# A nanobody against a Chloroflexota DUF1330 protein

Our target is a DUF1330 domain-containing protein from Chloroflexota, possibly one domain of a longer chain.

Target sequence: MEPHAQGSDTGKTAYLVGDIEVTDPEKYGEYASGVPETVAAYGGKYLVRGVSGEVLEGLWQPNRLVVLEFESMERAKAWYDSPEYADLKKIRQNASIGNLIFADGA

The site combines a helical surface with neighbouring strands and a short loop. We approach it with a nanobody of 118 residues.

Starting nanobody: QVQLVESGGGLVQPGGSLRLSCAASGFTLDNNDVNWYRQVPGQGLEWVTSILTDNLTLYADSVKGRFTVSRDNPKSTVSLQMNSLKPEDTGVYYCMAIIYTGPPTKHWGQGTQVTVSS

A model of the two together, with the target as the first chain:
């Protein structure tokens, strides 16, 4: 029913786009130092990491922008739901206010 | 080829100061996080402070207000100024850099000893 290569790999990379406001710097430092190896374990790369960006127009005032690239949405979701990430996800959620989405690439 | 070398450790009395340095070679610091950890006797490895790519500095509560991390990208160094040192700050201090030129990789220095004793 779901051909593994056909259904999950349409040639599209997947992205996590996040905007994170740090609320507990001590806990966030522990998260920040630990999370990149979990991303690497799932083949992810950081394209934008930790910059607020230059606002060109509109009302959005981002804090820490993060863009991750994964080879597929399936890999991105596997990382997000992984045992390797699970405890760090809880730390991030308790140490920051985040707006995070997944998006397919073009 | 990626190397980190810590220096600046030593013996100091309580209340004293030390300045540690982490010198990087084989990569540039401008797109990397640098972290300080310490191995305290009888305890595991403890995160101390980080300076992130955007120069956000983060500190463990146990050192906040006493330690200051800073970065000098032209010199490829990160420094840790440690003031008001206490015996419980005794340990081996390691710098660790995360390199983001692909999937992230962690790189550790060999450590420098800090001893705070009367």
């Amino acid at each position: 029913m779901e051909p593994h290569a056909q259904g999950s790999d349409t040639g599209k990379t997947a992205y996590l786009v996040g905007d994170i406001e740090v609320t507990d710097p001590e806990k966030y430092g522990e998260y920040a130092s630990g999370v990149p190896e979990t991303v690497a374990a799932y083949g992810g790369k950081y394209l934008v990491r930790g910059v607020s960006g230059e606002v060109l127009e509109g009302l959005w005032q981002p804090n820490r922008l993060v863009v991750l690239e994964f080879e597929s949405m399936e890999r991105a979701k596997a990382w997000y739901d992984s045992p390797e990430y699970a405890d760090l996800k809880k730390i991030r959620q308790n140490a920051s206010i985040g707006n995070l989405i997944f998006a397919d690439g073009a | 080829q990626v190397q980190l070398v810590e220096s600046g450790g030593g013996l100091v009395q309580p209340g004293g100061s030390l300045r540690l340095s982490c010198a990087a070679s084989g990569f540039t610091l401008d797109n990397n996080d640098v972290n300080w950890y310490r191995q305290v006797p009888g305890q595991g490895l403890e995160w101390v402070t980080s300076i992130l790519t955007d120069n956000l500095t983060l500190y463990a509560d146990s050192v906040k207000g006493r330690f200051t991390v800073s970065r000098d990208n032209p010199k490829s160094t990160v420094s840790l100024q440690m003031n008001s040192l206490k015996p419980e700050d005794t340990g081996v201090y390691y710098c660790m850099a995360i390199i983001y030129t692909g999937p992230p990789t962690k790189h550790w220095g060999q450590g420098t000893q800090v001893t705070v004793s009367s």

Numbering runs sequentially along each chain, without an antibody scheme. On the target, the helical surface extends from Pro25 to Ala40, the loop holds Gly43 and Gly44, and the strands contribute Tyr46, Arg49 and Arg64, among others.

All structures and outcomes here are model predictions, and experiments might tell a different story. Each candidate carries mutations in the nanobody and is compared with the parent sequence, the best design so far.

## CDR3 and CDR2 along the helical surface

We begin in CDR3 with isoleucine 98 to glutamine, which is predicted to impair binding severely. The isoleucine rests against the target's Ser33 and Pro36, whereas the mutant cannot be placed reliably. A flexible, polar amide is probably a poor substitute for that compact hydrocarbon.

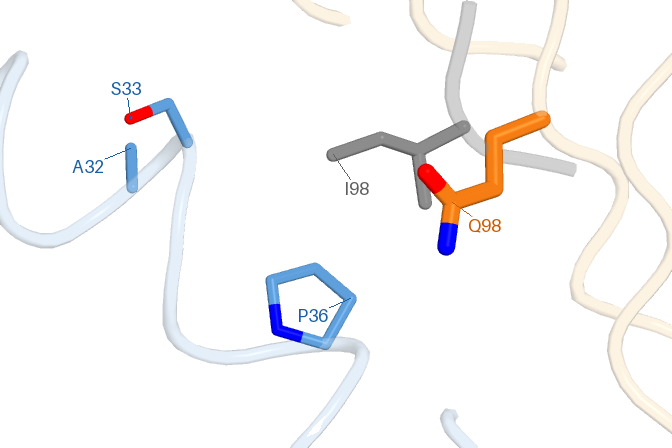
Isoleucine 98 to glutamine near Ala32, Ser33 and Pro36, with the old side chain gray, the new one orange and target residues blue. The close-ups each come from a single predicted structure, whose polar contacts are dashed; the discussion ignores those that don't recur across predictions.

Next come leucine 52 to tyrosine and proline 104 to tryptophan, a pair that underperforms badly in silico. In the parent, Leu52 meets the target's Ala32, and Pro104 nestles among its Pro36, Ala40 and Tyr46. No dependable complex emerges, perhaps because one or both aromatics are too bulky.

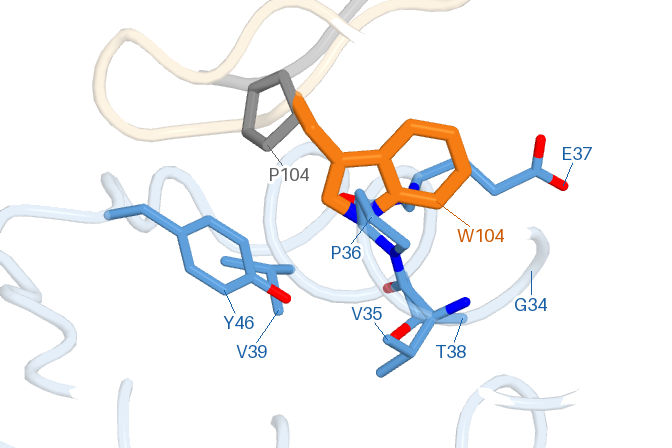
Proline 104 to tryptophan, overlaid on the parent's pose near the target's Pro36, Val39 and Tyr46.

Now we combine aspartate 54 to leucine, leucine 56 to methionine, isoleucine 98 to arginine and tyrosine 100 to phenylalanine. The set is predicted to be strongly deleterious, and its placement is uncertain. It removes the acid that pairs with the target's Arg64 and puts a charge where Ile98 meets Pro36, though we cannot apportion the blame.

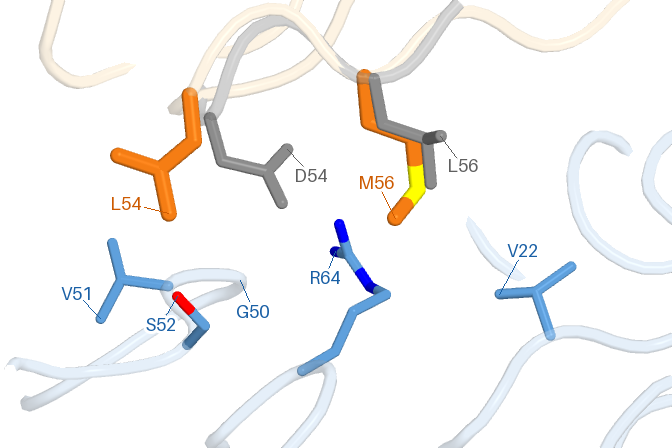
Leucine 56 to methionine and aspartate 54 to leucine, overlaid on the parent's pose near the target's Gly50, Val51 and Arg64.

Serine 50 to asparagine, in CDR2, is predicted to improve binding greatly. The serine only grazes the target's Gly29, but the longer asparagine hydrogen-bonds to its backbone. Glycine has no side chain to shield that backbone, which plausibly makes it a good partner for an amide. The nanobody's Asn35 also settles against the target's Ser33. This becomes the parent sequence.

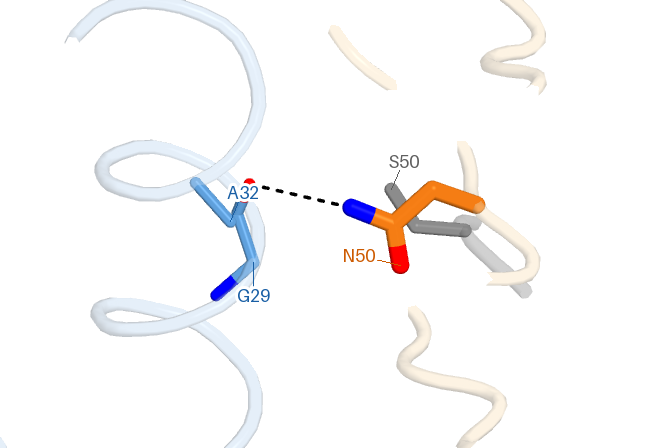
Serine 50 to asparagine beside the target's Gly29 and Ala32.

## The strands and the ends of the helical surface

Tyrosine 100 to phenylalanine with proline 103 to isoleucine falls far below the parent in silico. The original tyrosine lies against the target's Pro36, Tyr46 and Arg49, and the proline against Ala40. The candidate yields no trustworthy arrangement, so contacts cannot tell us why.

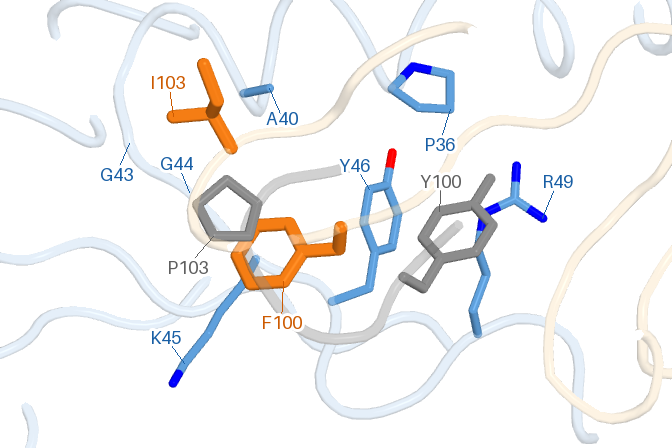
Tyrosine 100 to phenylalanine and proline 103 to isoleucine, overlaid on the parent's pose near the target's Pro36, Ala40, Tyr46 and Arg49.

For threonine 53 to valine with leucine 56 to arginine, the prediction is much weaker binding. The valine touches the target's Val51, and the arginine hydrogen-bonds to its Asn63, but the nanobody shifts. Its Asp33 trades the target's Arg49 for Arg64, and its Asn35 and Tyr37 lose the target's Ser33. The new contacts apparently do not repay those losses.

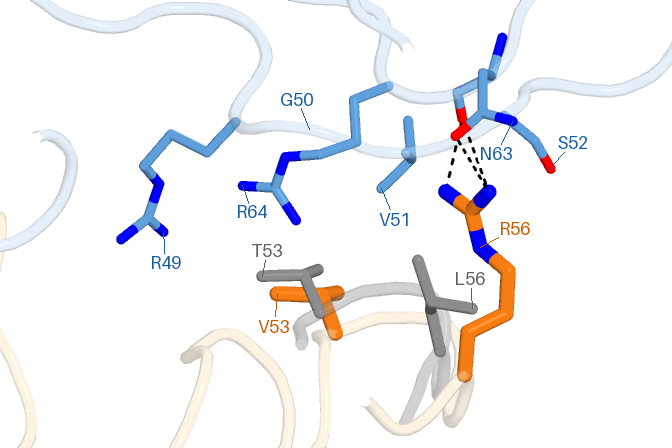
Leucine 56 to arginine and threonine 53 to valine near the target's Val51, Asn63 and Arg64, with the parent overlaid on the new pose.

Leucine 58 to tyrosine, together with lysine 106 to serine, is predicted to be beneficial. The tyrosine meets the same target residues as the leucine, Pro25, Tyr28 and Gly29, and its flat ring may cover them better. The serine gives up the lysine's salt bridge to the target's Glu37, so that bridge seems dispensable. Neither mutation is isolated, and both carry forward.

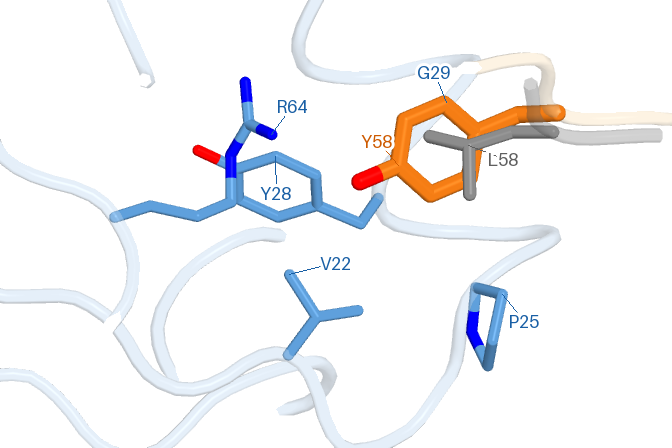
Leucine 58 to tyrosine beside the target's Pro25, Tyr28 and Gly29.

The next candidate has leucine 56 to alanine, isoleucine 99 to glutamate, tyrosine 100 to leucine and proline 103 to isoleucine. It outperforms the parent in silico. Ile103 extends beyond the target's Ala40 to Gly43 and Lys45, Leu100 keeps only Tyr46, and the nanobody's Leu52 gains contact with Ala32. Positions 56 and 99 touch little, before or after.

Ile103 also appeared in the unfavourable pairing with Phe100, so its value may depend on its neighbours. All four mutations join the parent sequence.

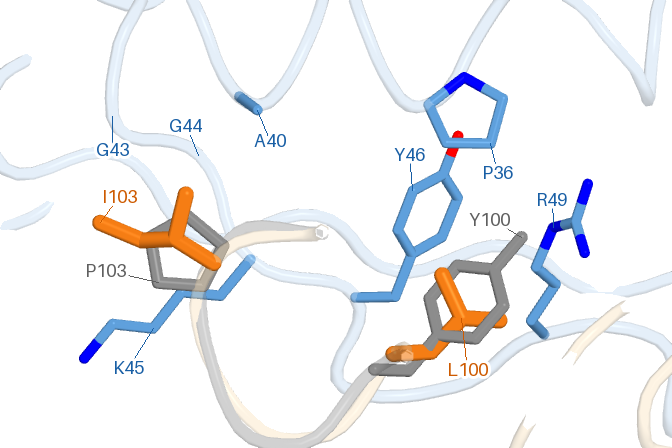
Proline 103 to isoleucine and tyrosine 100 to leucine near the target's Ala40, Gly43, Lys45 and Tyr46.

## Around the target's Ser33 and Gly29

Asparagine 35 to serine, in CDR1, is predicted to be neutral. The new serine hydrogen-bonds to the target's Ser33, as do the nanobody's Trp47 and Asn50, while its Tyr37 lets go. Rearranging these polar partners seems to bring no net gain, and we keep the parent.

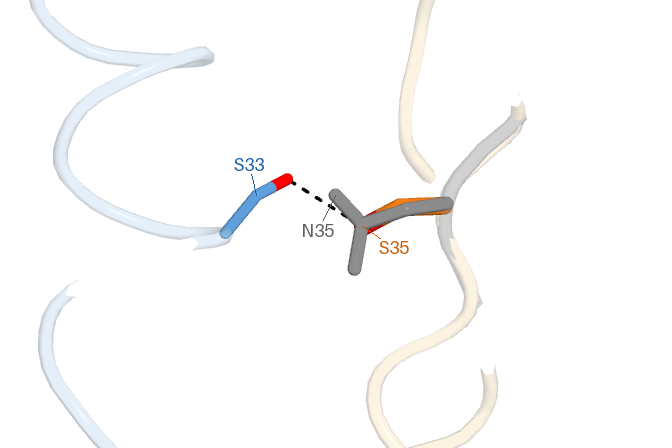
Asparagine 35 to serine beside the target's Ser33.

Now take asparagine 50 to serine, alanine 56 to leucine, threonine 57 to lysine and tyrosine 58 to leucine. Together they are predicted to impair binding. Leu56 regains contact with the target's Arg64, Lys57 finds no steady partner, and Leu58 meets the same patch as the tyrosine. Ser50 loses the backbone bond to the target's Gly29, a likely contributor given the earlier single mutation.

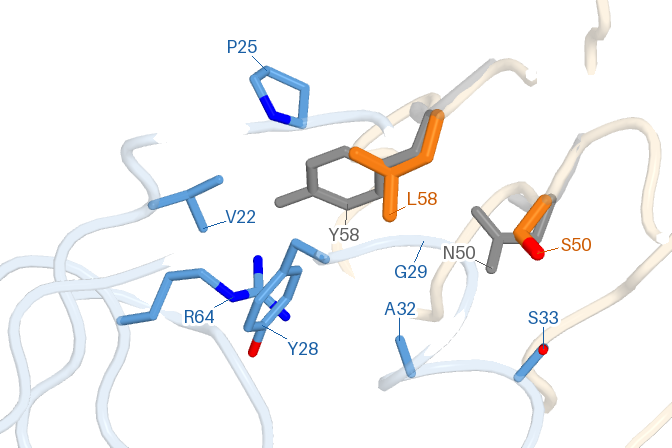
Tyrosine 58 to leucine and asparagine 50 to serine near the target's Pro25, Tyr28, Gly29 and Ser33.

## Around the target's Tyr46 and Arg64

Tyrosine 59 to phenylalanine with leucine 100 to tyrosine underperforms in silico. Either ring at 59 merely brushes the target's Glu26. Tyr100 recovers the target's Pro36 and Arg49, and the nanobody's Thr53 bonds to Arg49 again, but its Leu52 leaves Ala32. A broader footprint at one position may cost a good fit elsewhere.

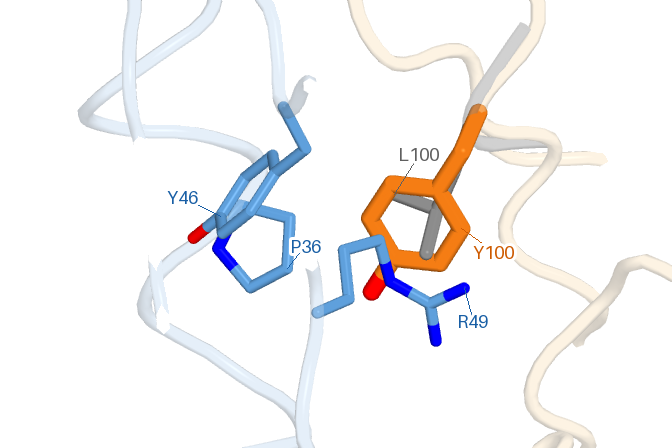
Leucine 100 to tyrosine beside the target's Pro36, Tyr46 and Arg49.

Aspartate 54 to arginine is predicted to be highly deleterious. The aspartate lies against the target's Gly50 and forms a salt bridge with Arg64, and the mutant has no convincing placement. Reversing the charge probably turns attraction into repulsion, with extra bulk besides.

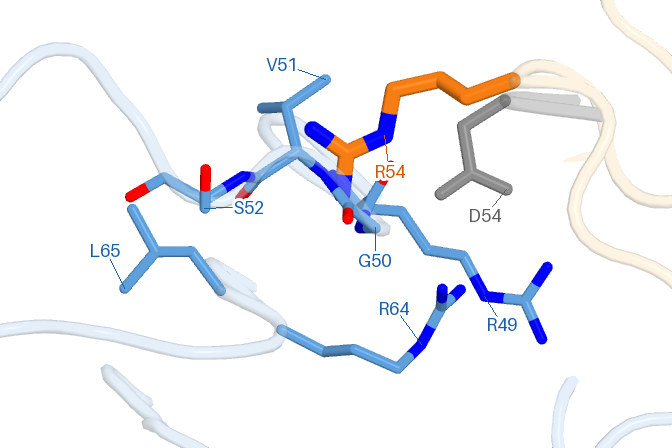
Aspartate 54 to arginine, overlaid on the parent's pose near the target's Arg49, Gly50 and Arg64.

## CDR2 and CDR3 across the site

We then combine asparagine 50 to serine, alanine 56 to leucine, tyrosine 58 to leucine and isoleucine 103 to proline. Predicted binding drops sharply. Again the bond to the target's Gly29 disappears, and now Pro103 only skims its Gly44 and Lys45. The similar candidate that kept Ile103 suffers less, suggesting that isoleucine helps here, although the two also differ at 57.

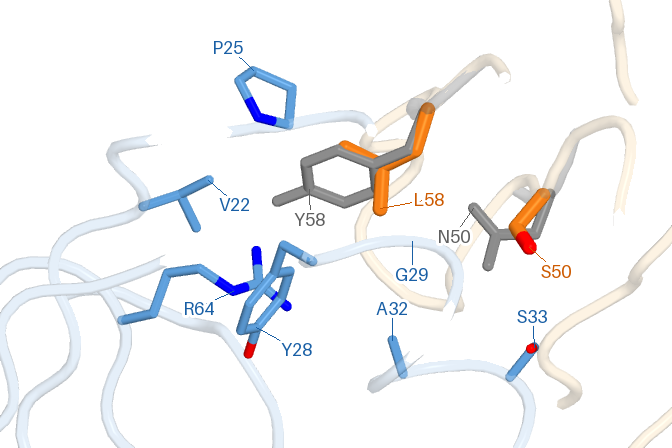
Tyrosine 58 to leucine and asparagine 50 to serine beside the target's Pro25, Tyr28, Gly29 and Ala32.

Leucine 52 to serine with alanine 56 to serine is predicted to impair binding heavily. Neither serine holds a target contact, leaving the target's Ala32 without its leucine. The nanobody's Asn50 and Asp54 also lose their bonds to Gly29 and Arg64, despite new hydrogen bonds to the target's Ser33. Leu52 may help seat the whole loop.

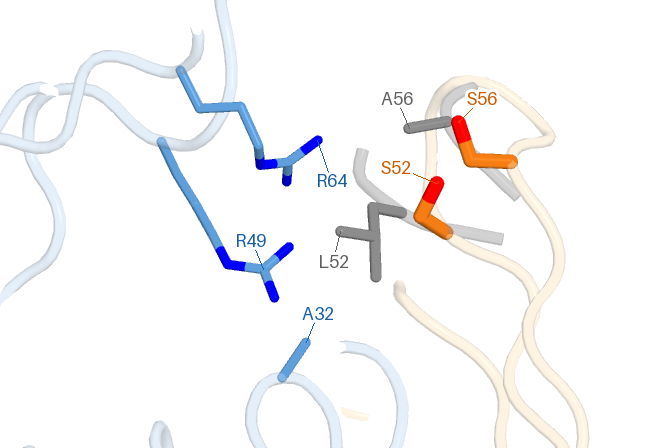
Leucine 52 to serine and alanine 56 to serine near the target's Ala32, Arg49 and Arg64.

Tyrosine 59 to asparagine leaves predicted binding essentially unchanged, so the parent stays. Both side chains sit at the fringe of the target's Glu26. The nanobody's Lys64 gains a salt bridge to that glutamate, while its Asp61 loses both a backbone hydrogen bond and a like-charge encounter there. These effects may cancel.

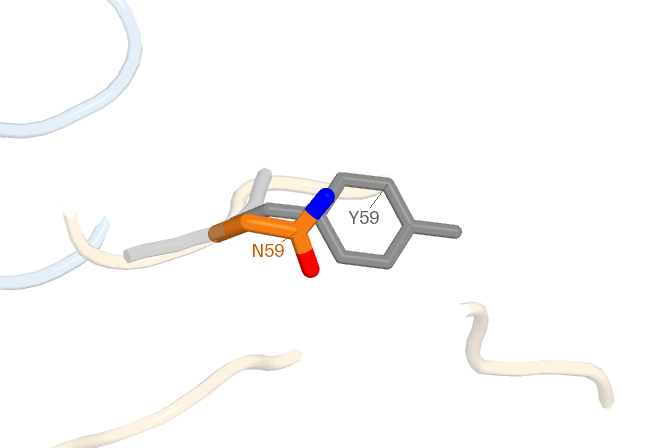
Tyrosine 59 to asparagine, with no target residue near enough to be drawn.

With leucine 52 to methionine, tyrosine 58 to lysine, leucine 100 to tyrosine and isoleucine 103 to methionine, the candidate greatly underperforms in silico. It binds the modelled target in a different orientation. Met52 moves to the target's Gly50, Val51 and Arg64, Lys58 to Asn63, and Tyr100 toward Tyr28 and Ala32, while Met103 comes away. Changing several nonpolar contacts together probably undoes the original fit.

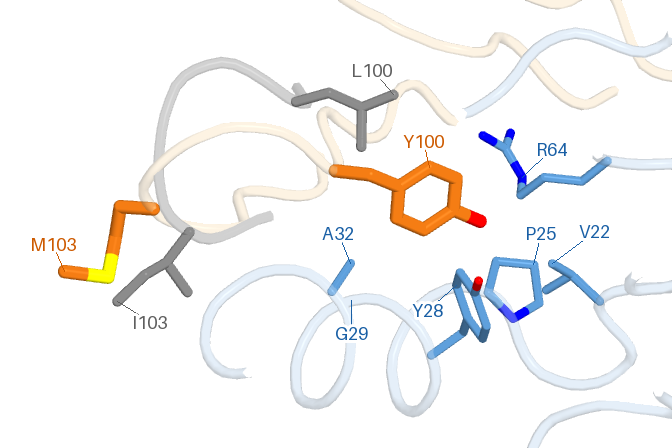
Leucine 100 to tyrosine and isoleucine 103 to methionine, with the parent overlaid on the new pose and the target's Tyr28, Gly29, Ala32 and Arg64 shown.

Asparagine 35 to glutamate with isoleucine 98 to leucine is predicted to be markedly deleterious. Glu35 hydrogen-bonds to the target's Ser33, but the nanobody's Tyr37 loses that partner, and Leu98 fails to hold the target's Pro36. Isoleucine's branching may matter as much as its hydrophobicity, though the added charge could also be responsible.

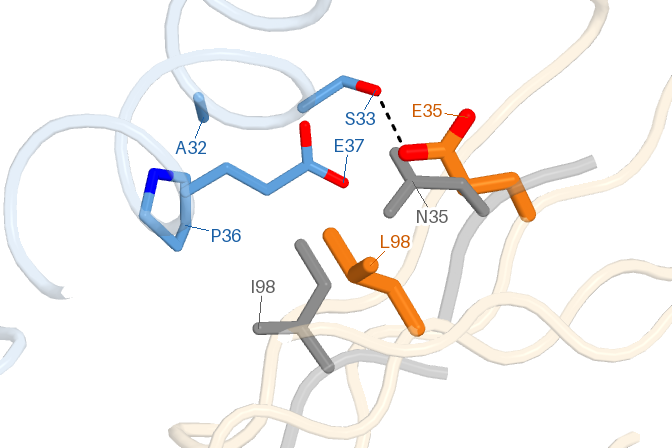
Isoleucine 98 to leucine and asparagine 35 to glutamate near the target's Ala32, Ser33 and Pro36.

## The interface as a whole

The best design is the parent we have been carrying, with Asn50, Ala56, Tyr58, Glu99, Leu100, Ile103 and Ser106. It far outperforms the starting nanobody in silico, and its interface is modelled with confidence.

Final nanobody: QVQLVESGGGLVQPGGSLRLSCAASGFTLDNNDVNWYRQVPGQGLEWVTNILTDNATYYADSVKGRFTVSRDNPKSTVSLQMNSLKPEDTGVYYCMAIELTGIPTSHWGQGTQVTVSS

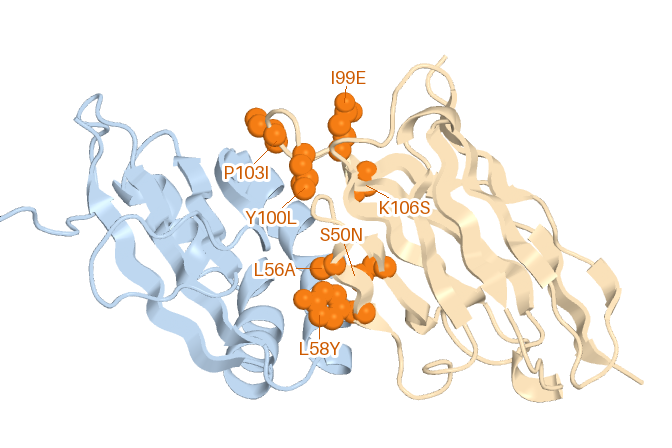
The final complex, with the target pale blue, the nanobody pale orange and side chains that differ from the start as orange spheres.

So what does this target want? Single mutations give the clearest evidence. The predictions favor an amide at nanobody position 50 to reach the target's Gly29 backbone, an acid at 54 facing Arg64, and isoleucine at 98 against Pro36.

With less certainty, they favor leucine at 52 over the target's Ala32, tyrosine at 58 along Pro25 and Tyr28, and nonpolar Leu100, Ile103 and Pro104 across Ala40, Lys45 and Tyr46. The nanobody's Asp33 and Tyr37 retain polar links to the target's Arg49 and Ser33, though neither is tested by mutation.

Position 59 accepts asparagine, and 35 accepts serine. The predictions argue against a positive charge at 54, polar side chains at 98 and, more tentatively, large aromatics at 52 or 104. New hydrogen bonds alone are no reason to keep a mutation, especially when they displace the contacts that seat the nanobody.